# Fitting a minibinder to YigP

This site on YigP, a gammaproteobacterial protein whose gene clusters with ubiquinone biosynthetic genes, poses a mixed chemical problem. Its helices and strands present a broad nonpolar surface alongside arginines and an aspartate, so a partner must accommodate both grease and charge.

Target sequence: MPFTPLVTAGIETALNTFLWRDKALKPARQRLLGKVLRVQLQDFATPVVLVFSERQVDVLSAWDGEADCTVITRLSVLPKLRNRQQLTALIRSGDLEVQGDLQVVQNMSPCATWQSLIPLNCWRPIPGDIVGRRRR

Starting 70-residue minibinder: PPIGASFLSAEEFRRRIEEFLELMEDEADDFIERLRRREEEGEDDDEDDDLELFLLILRLVLYIIAAAAA

Folding the sequences together gives this model.
Amino acid sequence: MPFTPLVTAGIETALNTFLWRDKALKPARQRLLGKVLRVQLQDFATPVVLVFSERQVDVLSAWDGEADCTVITRLSVLPKLRNRQQLTALIRSGDLEVQGDLQVVQNMSPCATWQSLIPLNCWRPIPGDIVGRRRR
Amino acid sequence: PPIGASFLSAEEFRRRIEEFLELMEDEADDFIERLRRREEEGEDDDEDDDLELFLLILRLVLYIIAAAAA
């Protein structure tokens, strides 16, 4: 299982080492504060969930609440995911899908390019059941 | 499939993560230097910065999962 506690701890350590490496990163990571990013790989049943907070990023293999942004993709895209143009191509081909509330996506990309490739209605018409969890 | 298919110990997996972090350090330093230069020039390209950060985060997550699956 790639999502054992060892794997999630490894991702968590790497993210926390990277994100707090330099003060120059502070504005960007503060824009993620309070957000939940779900990374769902079609190769595995278990997602990787990133929860951004003031002091750290928590990495989980399960999340009952809503995610602000969900990325659905496969490990095979990794060699093709190096820059904005490749990200755009992967979304256009359907090899990488991004879902979620618009603010996280808008904060993470040139919104015009992102939105012109994936119509907002594709992101918003997800019935509440598809999120699958209640958080109240 | 468990990580135990390749029978990685927690110690060996941690070592692989440390090696990966060293590789990512150069990319992270380049990114930080670009952010610092944009601030010095007074440019507000938060959307470009956020996209680059998103890509680095996603690549990092995928790399570690791929390493664990190998």

All structures and binding effects here are computed predictions, not laboratory measurements. The binder meets the target with two helices. Each round makes replacements in the best binder so far, called the reference, and only improvements carry forward.

## Round 1

Q: I need a binder at least as good as the reference. Does R59Y with L60M clear that bar?

A: Yes, predicted binding roughly matches, so the reference stays. On helix 2, Tyr59 trades arginine's hydrogen bond to the target's Leu81 backbone for added packing against target Leu78 and Arg82. Binder Met60 keeps leucine's contacts with target Ala14 and Leu15 and adds Phe18. Gains and losses may cancel.

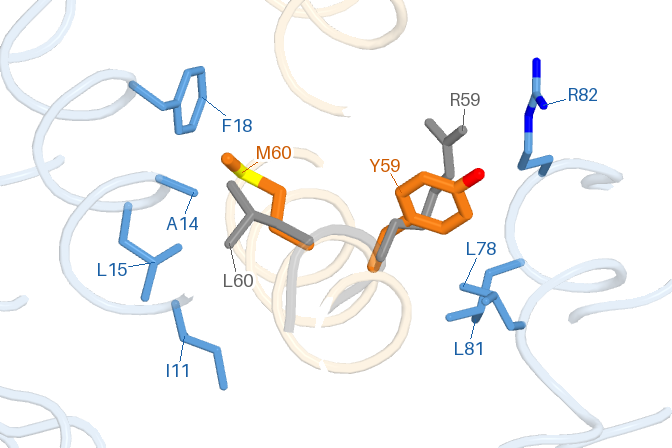
R59Y and L60M (old side chains gray, new orange) with target Ala14, Leu15, Phe18, Leu78, Leu81 and Arg82 (blue). Throughout, dashed lines are the polar contacts of just the one model drawn; some don't hold up in repeat predictions, and the text doesn't count them.

## Round 2

Q: Tighter or looser binding after L58G and L60G?

A: Far looser, by prediction, with no reliable bound arrangement. In the reference, Leu58 rests on target Val39, Val71 and Leu81, and Leu60 on target Ala14 and Leu15. Glycine removes both side chains and probably destabilizes helix 2 as well.

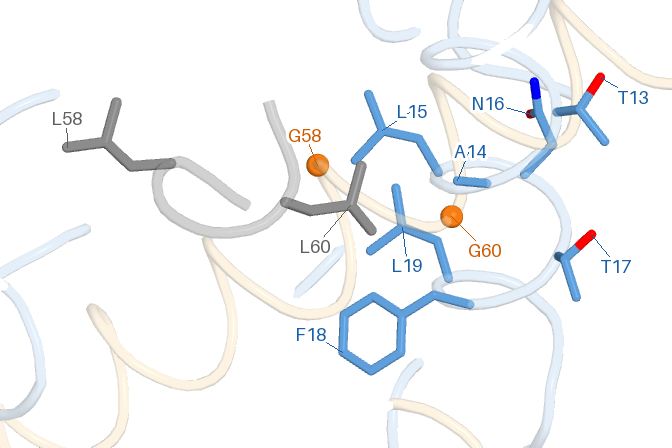
L58G and L60G overlaid on the reference pose, with target Ala14, Leu15 and Phe18.

## Round 3

Q: Could you tell me whether D50P, L58V and A66P improve affinity?

A: No, predicted affinity drops steeply, and the binder's placement becomes uncertain. The reference's Asp50 forms a salt bridge with target Arg31, while its Ala66 touches target Leu75. Losing that charge, shortening binder Leu58 and putting two prolines into helix 2 could each contribute.

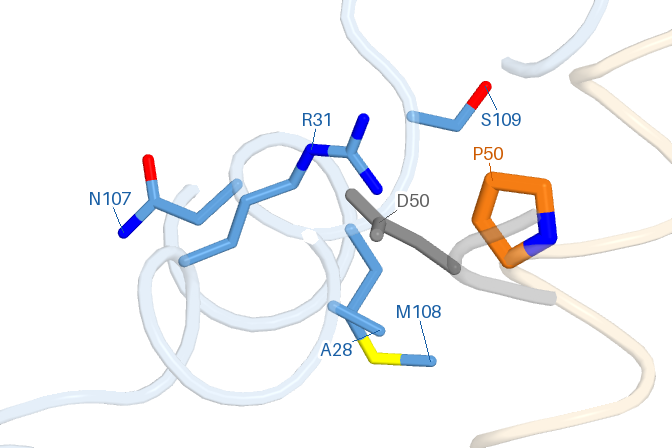
D50P with target Ala28, Arg31 and Asn107.

## Round 4

Q: What is your verdict on A28F with V61I: a help, a hindrance, or neither?

A: A predicted help, and this variant becomes the reference. Both positions keep their partners: Phe28 on helix 1 meets target Phe18, and Ile61 on helix 2 meets target Ile11, Val48 and Leu50. Larger nonpolar side chains plausibly fill these spaces better, though neither replacement can be credited separately.

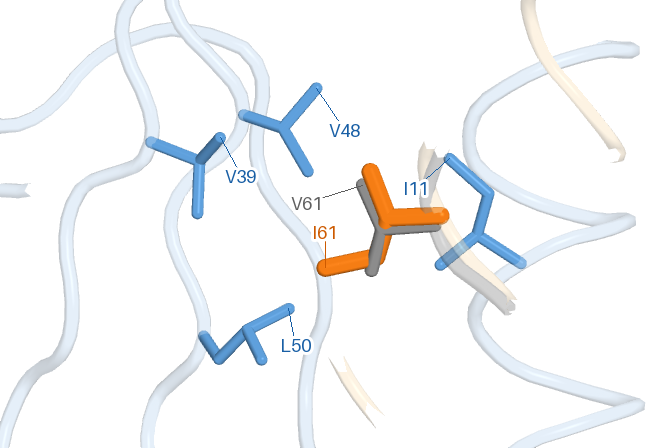
V61I with target Ile11, Val39, Val48 and Leu50.

## Round 5

Q: Does a variant with E27K, D50E and I57V at least match the reference?

A: No, it is predicted to fall far short, with no dependable pose. Binder Glu27 has no steady partner in the reference, but Asp50 pairs with target Arg31, and Ile57 lies against target Leu15 and Phe52. Glutamate keeps the charge and valine stays nonpolar, so side-chain length may matter on helix 2.

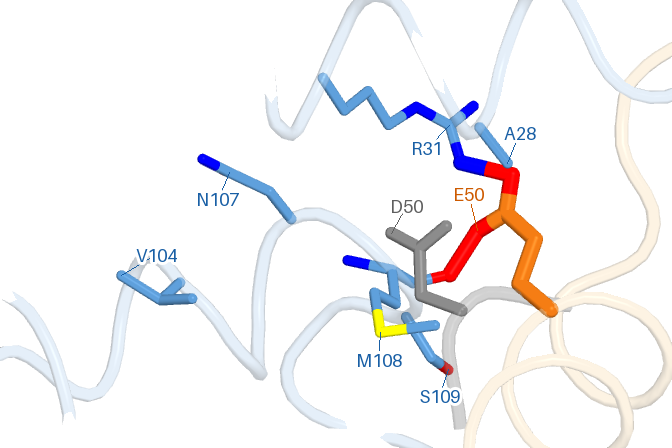
D50E with target Ala28, Arg31 and Asn107.

## Round 6

Q: Is binding tighter or looser after E47K and L60Y?

A: Looser, as modelled. On helix 2, Lys47 reaches target Asn107, where glutamate has no steady contact. Binder Tyr60 keeps target Leu15 and Phe18 but loses Ala14, and helix 1 contacts rearrange. The ring may be too bulky here, although the charge reversal could also be responsible.

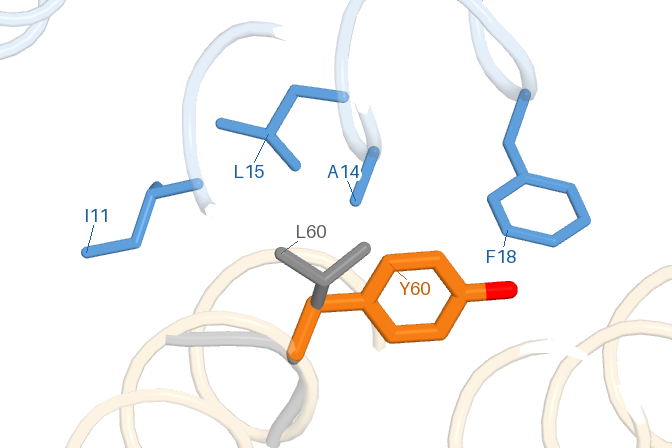
L60Y with target Ile11, Ala14, Leu15 and Phe18.

## Round 7

Q: Do I57F, I61V and A66V improve affinity for the target?

A: No, computed affinity falls sharply, and no trustworthy complex emerges. Binder Phe57 may crowd the spot isoleucine occupies against target Leu15 and Phe52. I61V undoes part of round 4, and A66V adds a helix-disfavoring branch where alanine only grazes target Leu75 and Leu78.

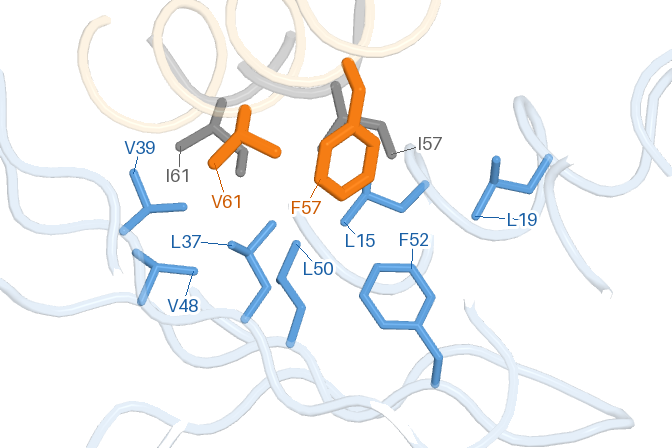
I57F and I61V with target Leu15, Val48, Leu50 and Phe52.

## Round 8

Q: Are L51Y and I57V together a help, a hindrance, or neither?

A: A large predicted hindrance, leaving the pose unresolved. On the reference's helix 2, Leu51 leans on target Arg84, and Ile57 on target Leu15 and Phe52. Tyrosine may fit poorly, and valine may leave a gap. I57V also appears in round 5, which casts suspicion on it without isolating it.

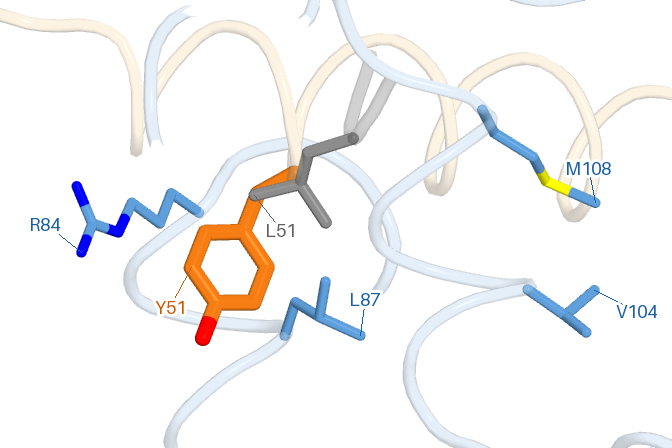
L51Y with target Arg84, Leu87 and Met108.

## Round 9

Q: The bar is the reference. Do L35Y, R36N and D49L clear it?

A: No, predicted binding falls short. On helix 1, Tyr35 retains leucine's contacts with target Ala24 and Leu25, but Asn36 merely brushes target Asp22, arginine's salt-bridge partner. On helix 2, Leu49 loses aspartate's faint contact with target Arg31. The lost charge pairing is a plausible cause.

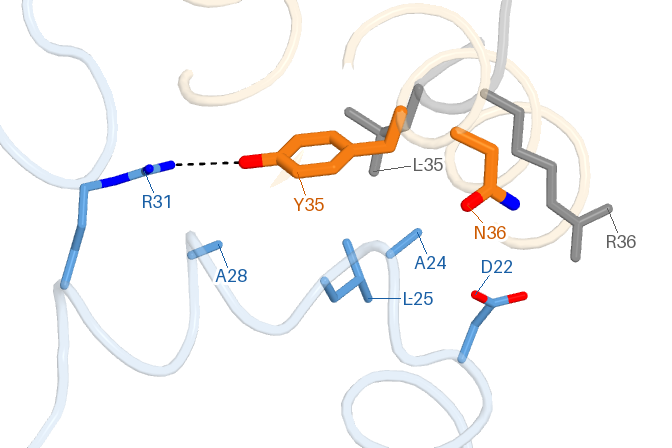
L35Y and R36N with target Asp22, Ala24 and Leu25.

## Round 10

Q: Tighter or looser with L35V and L51N?

A: Looser in the prediction, and the binder sits differently. Its residue 35 leaves target Ala24 and Leu25 for Leu6, while its residue 51 loses target Arg84 and finds no steady substitute. Shrinking one leucine and making the other polar may remove packing that holds the original arrangement.

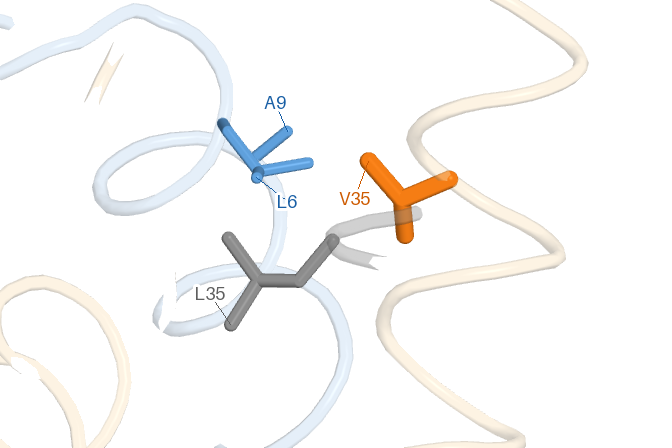
L35V with target Leu6 and Ala9, the reference overlaid on the variant's pose.

## Round 11

Q: Would you tell me whether F28V with L53E improves affinity?

A: No, expected affinity drops greatly, with no convincing placement. The reference's Phe28 contacts target Phe18, and its Leu53 contacts target Leu19 and Ala28. Valine offers less surface than the ring, and burying glutamate against nonpolar groups probably costs hydration without supplying a compensating charge.

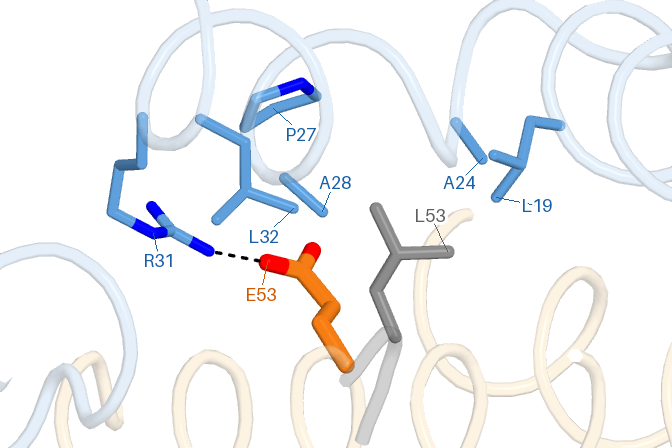
L53E with target Leu19, Ala28, Arg31 and Leu32.

## Round 12

Q: Your verdict on L51Q with L60A: help, hindrance, or neither?

A: A severe hindrance to modelled binding, with no clear pose. Glutamine puts a polar group where binder Leu51 meets target Arg84. Alanine removes most of the side chain with which binder Leu60 covers target Ala14, Leu15 and Phe18. Either could deprive helix 2 of useful packing.

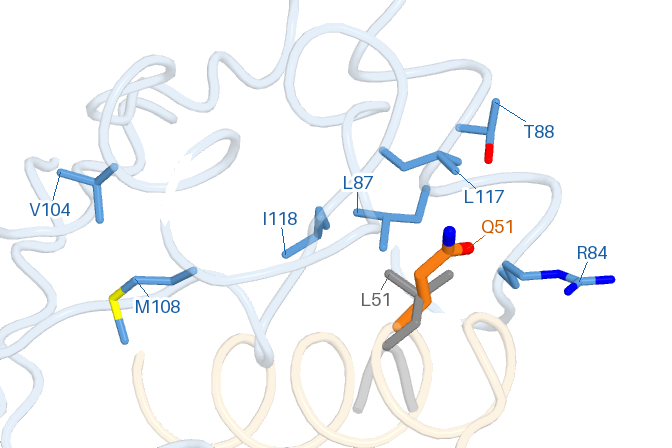
L51Q with target Arg84, Leu87 and Met108.

## Round 13

Q: I need to match the reference at least. Do L35I, L55I and L60T manage that?

A: Yes, they are predicted to surpass it, and all carry forward. Binder Ile55 adds target Leu87 to its contacts with Leu81 and Asn83. Binder Ile35 keeps target Ala24 but loses Leu25, and binder Thr60 keeps target Leu15 and Phe18 but loses Ala14. The added packing may help, but these mixed changes do not clearly explain the gain.

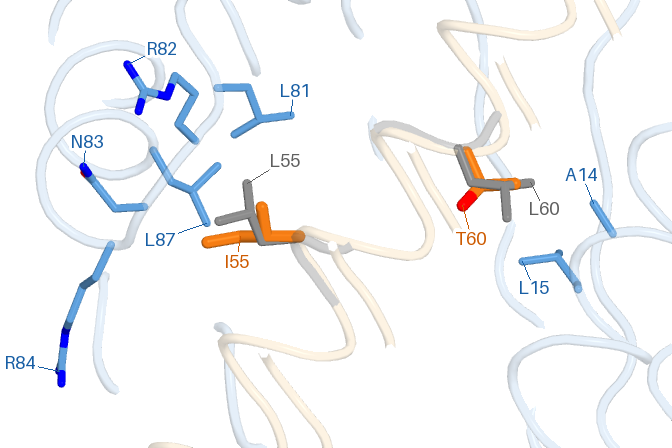
L55I and L60T with target Ala14, Leu15, Leu81, Asn83 and Leu87.

## Round 14

Q: Tighter or looser binding after I17F, L21M and F31L?

A: Tighter, by prediction, making this the reference. On helix 1, Phe17 settles against target Gly10 and Ala14, where isoleucine has no steady contact. Binder Met21 turns leucine's glancing touch into packing against target Ala14, Thr17 and Phe18, and binder Leu31 preserves the contact with target Leu25. The target's small glycine and alanine plausibly leave room for side chains with more reach.

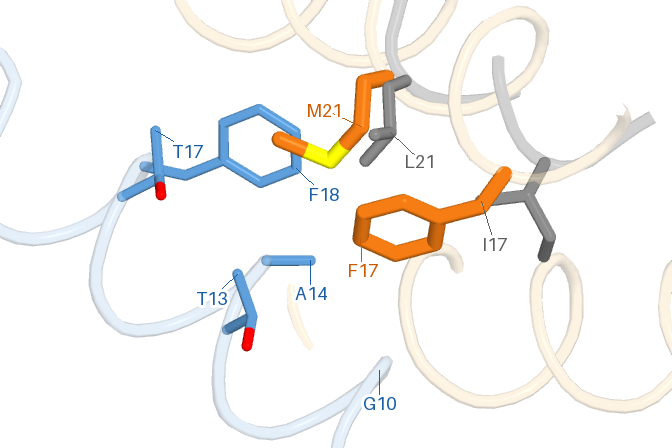
L21M and I17F with target Gly10, Ala14, Thr17 and Phe18.

## Round 15

Q: Please tell me whether I3V, I57Y and L62M improve affinity.

A: No, predicted affinity drops heavily, and the pose shifts. Binder residue 57 leaves target Leu15, Leu19 and Phe52 for a patch including Val39 and Val48, hydrogen-bonding to the target backbone at Leu41 and Thr46. Binder residue 62 exchanges target Leu41, Leu75 and Leu78 for Phe18, while binder loop residue 3 remains unengaged. Tyrosine may not fit the original site, and its new bonds apparently do not compensate.

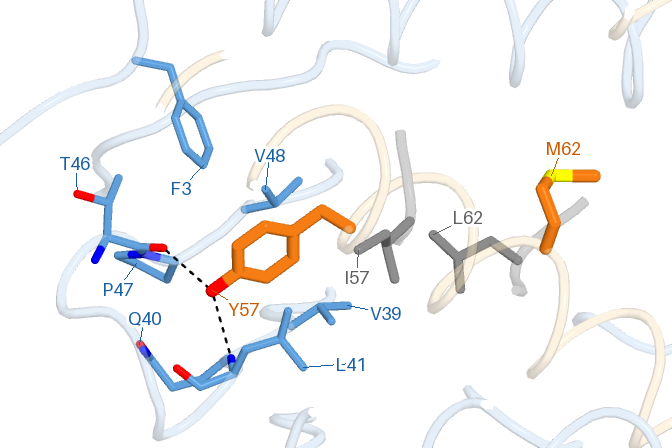
I57Y and L62M with target Val39, Leu41, Thr46 and Val48, the reference overlaid on the variant's pose.

## Round 16

Q: How do you judge I3A, F7L and I55Q: a help, a hindrance, or neither?

A: A hindrance, as computed. In the binder's loop, residue 3 still lacks a steady partner, and Leu7 loses phenylalanine's contacts with target Thr4 and Val7. On helix 2, Gln55 keeps target Asn83 and Leu87 but loses Leu81. Reduced nonpolar packing at either place could explain the decline.

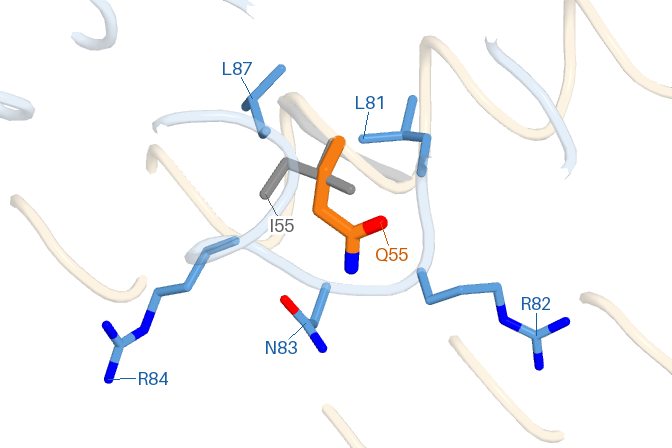
I55Q with target Leu81, Asn83 and Leu87.

## What this target wants

The best design comes from round 14. It carries I17F, L21M, A28F, F31L, L35I, L55I, L60T and V61I, has a confidently modelled interface, and is predicted to bind far better than the start.

Final sequence: PPIGASFLSAEEFRRRFEEFMELMEDEFDDLIERIRRREEEGEDDDEDDDLELFILILRTILYIIAAAAA

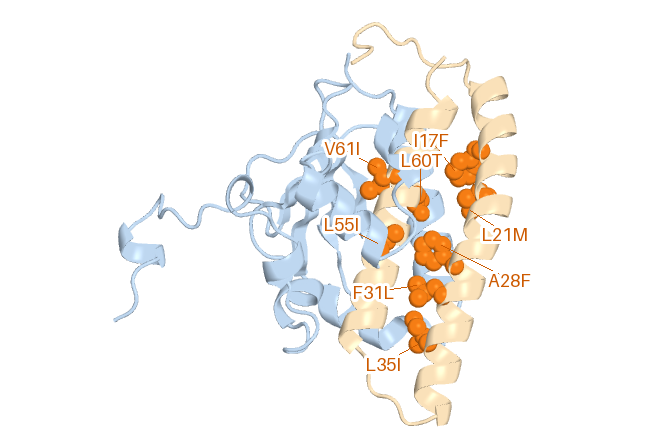
The final complex, with the target pale blue, the binder pale orange and side chains that differ from the start as orange spheres.

The predictions favor a closely fitted nonpolar face on binder helix 2: Leu51, Leu53, Phe54, Ile55, Ile57, Leu58, Ile61, Leu62 and Ile65. Binder Ile57, against target Leu15, Leu19 and Phe52, looks especially particular, since every variant with valine or an aromatic there fares far worse. Binder position 60 accommodates leucine, methionine or threonine, whereas variants with glycine, alanine or tyrosine lose ground.

On helix 1, the predictions favor large nonpolar side chains such as Phe17, Met21 and Phe28 along the target helix from Gly10 to Phe18. They also favor retaining the binder's loop residue Phe7 and its salt bridges: Glu25 and Asp29 to target Arg21, Arg36 to target Asp22, Asp46 and Asp50 to target Arg31, and Asp48 to target Arg84.

Because every round combines replacements, these preferences remain inferences. On that evidence, the predictions favor keeping glycine and proline out of helix 2, leaving the charge pairs intact, and avoiding polar or charged side chains at binder positions 51, 53 and 55.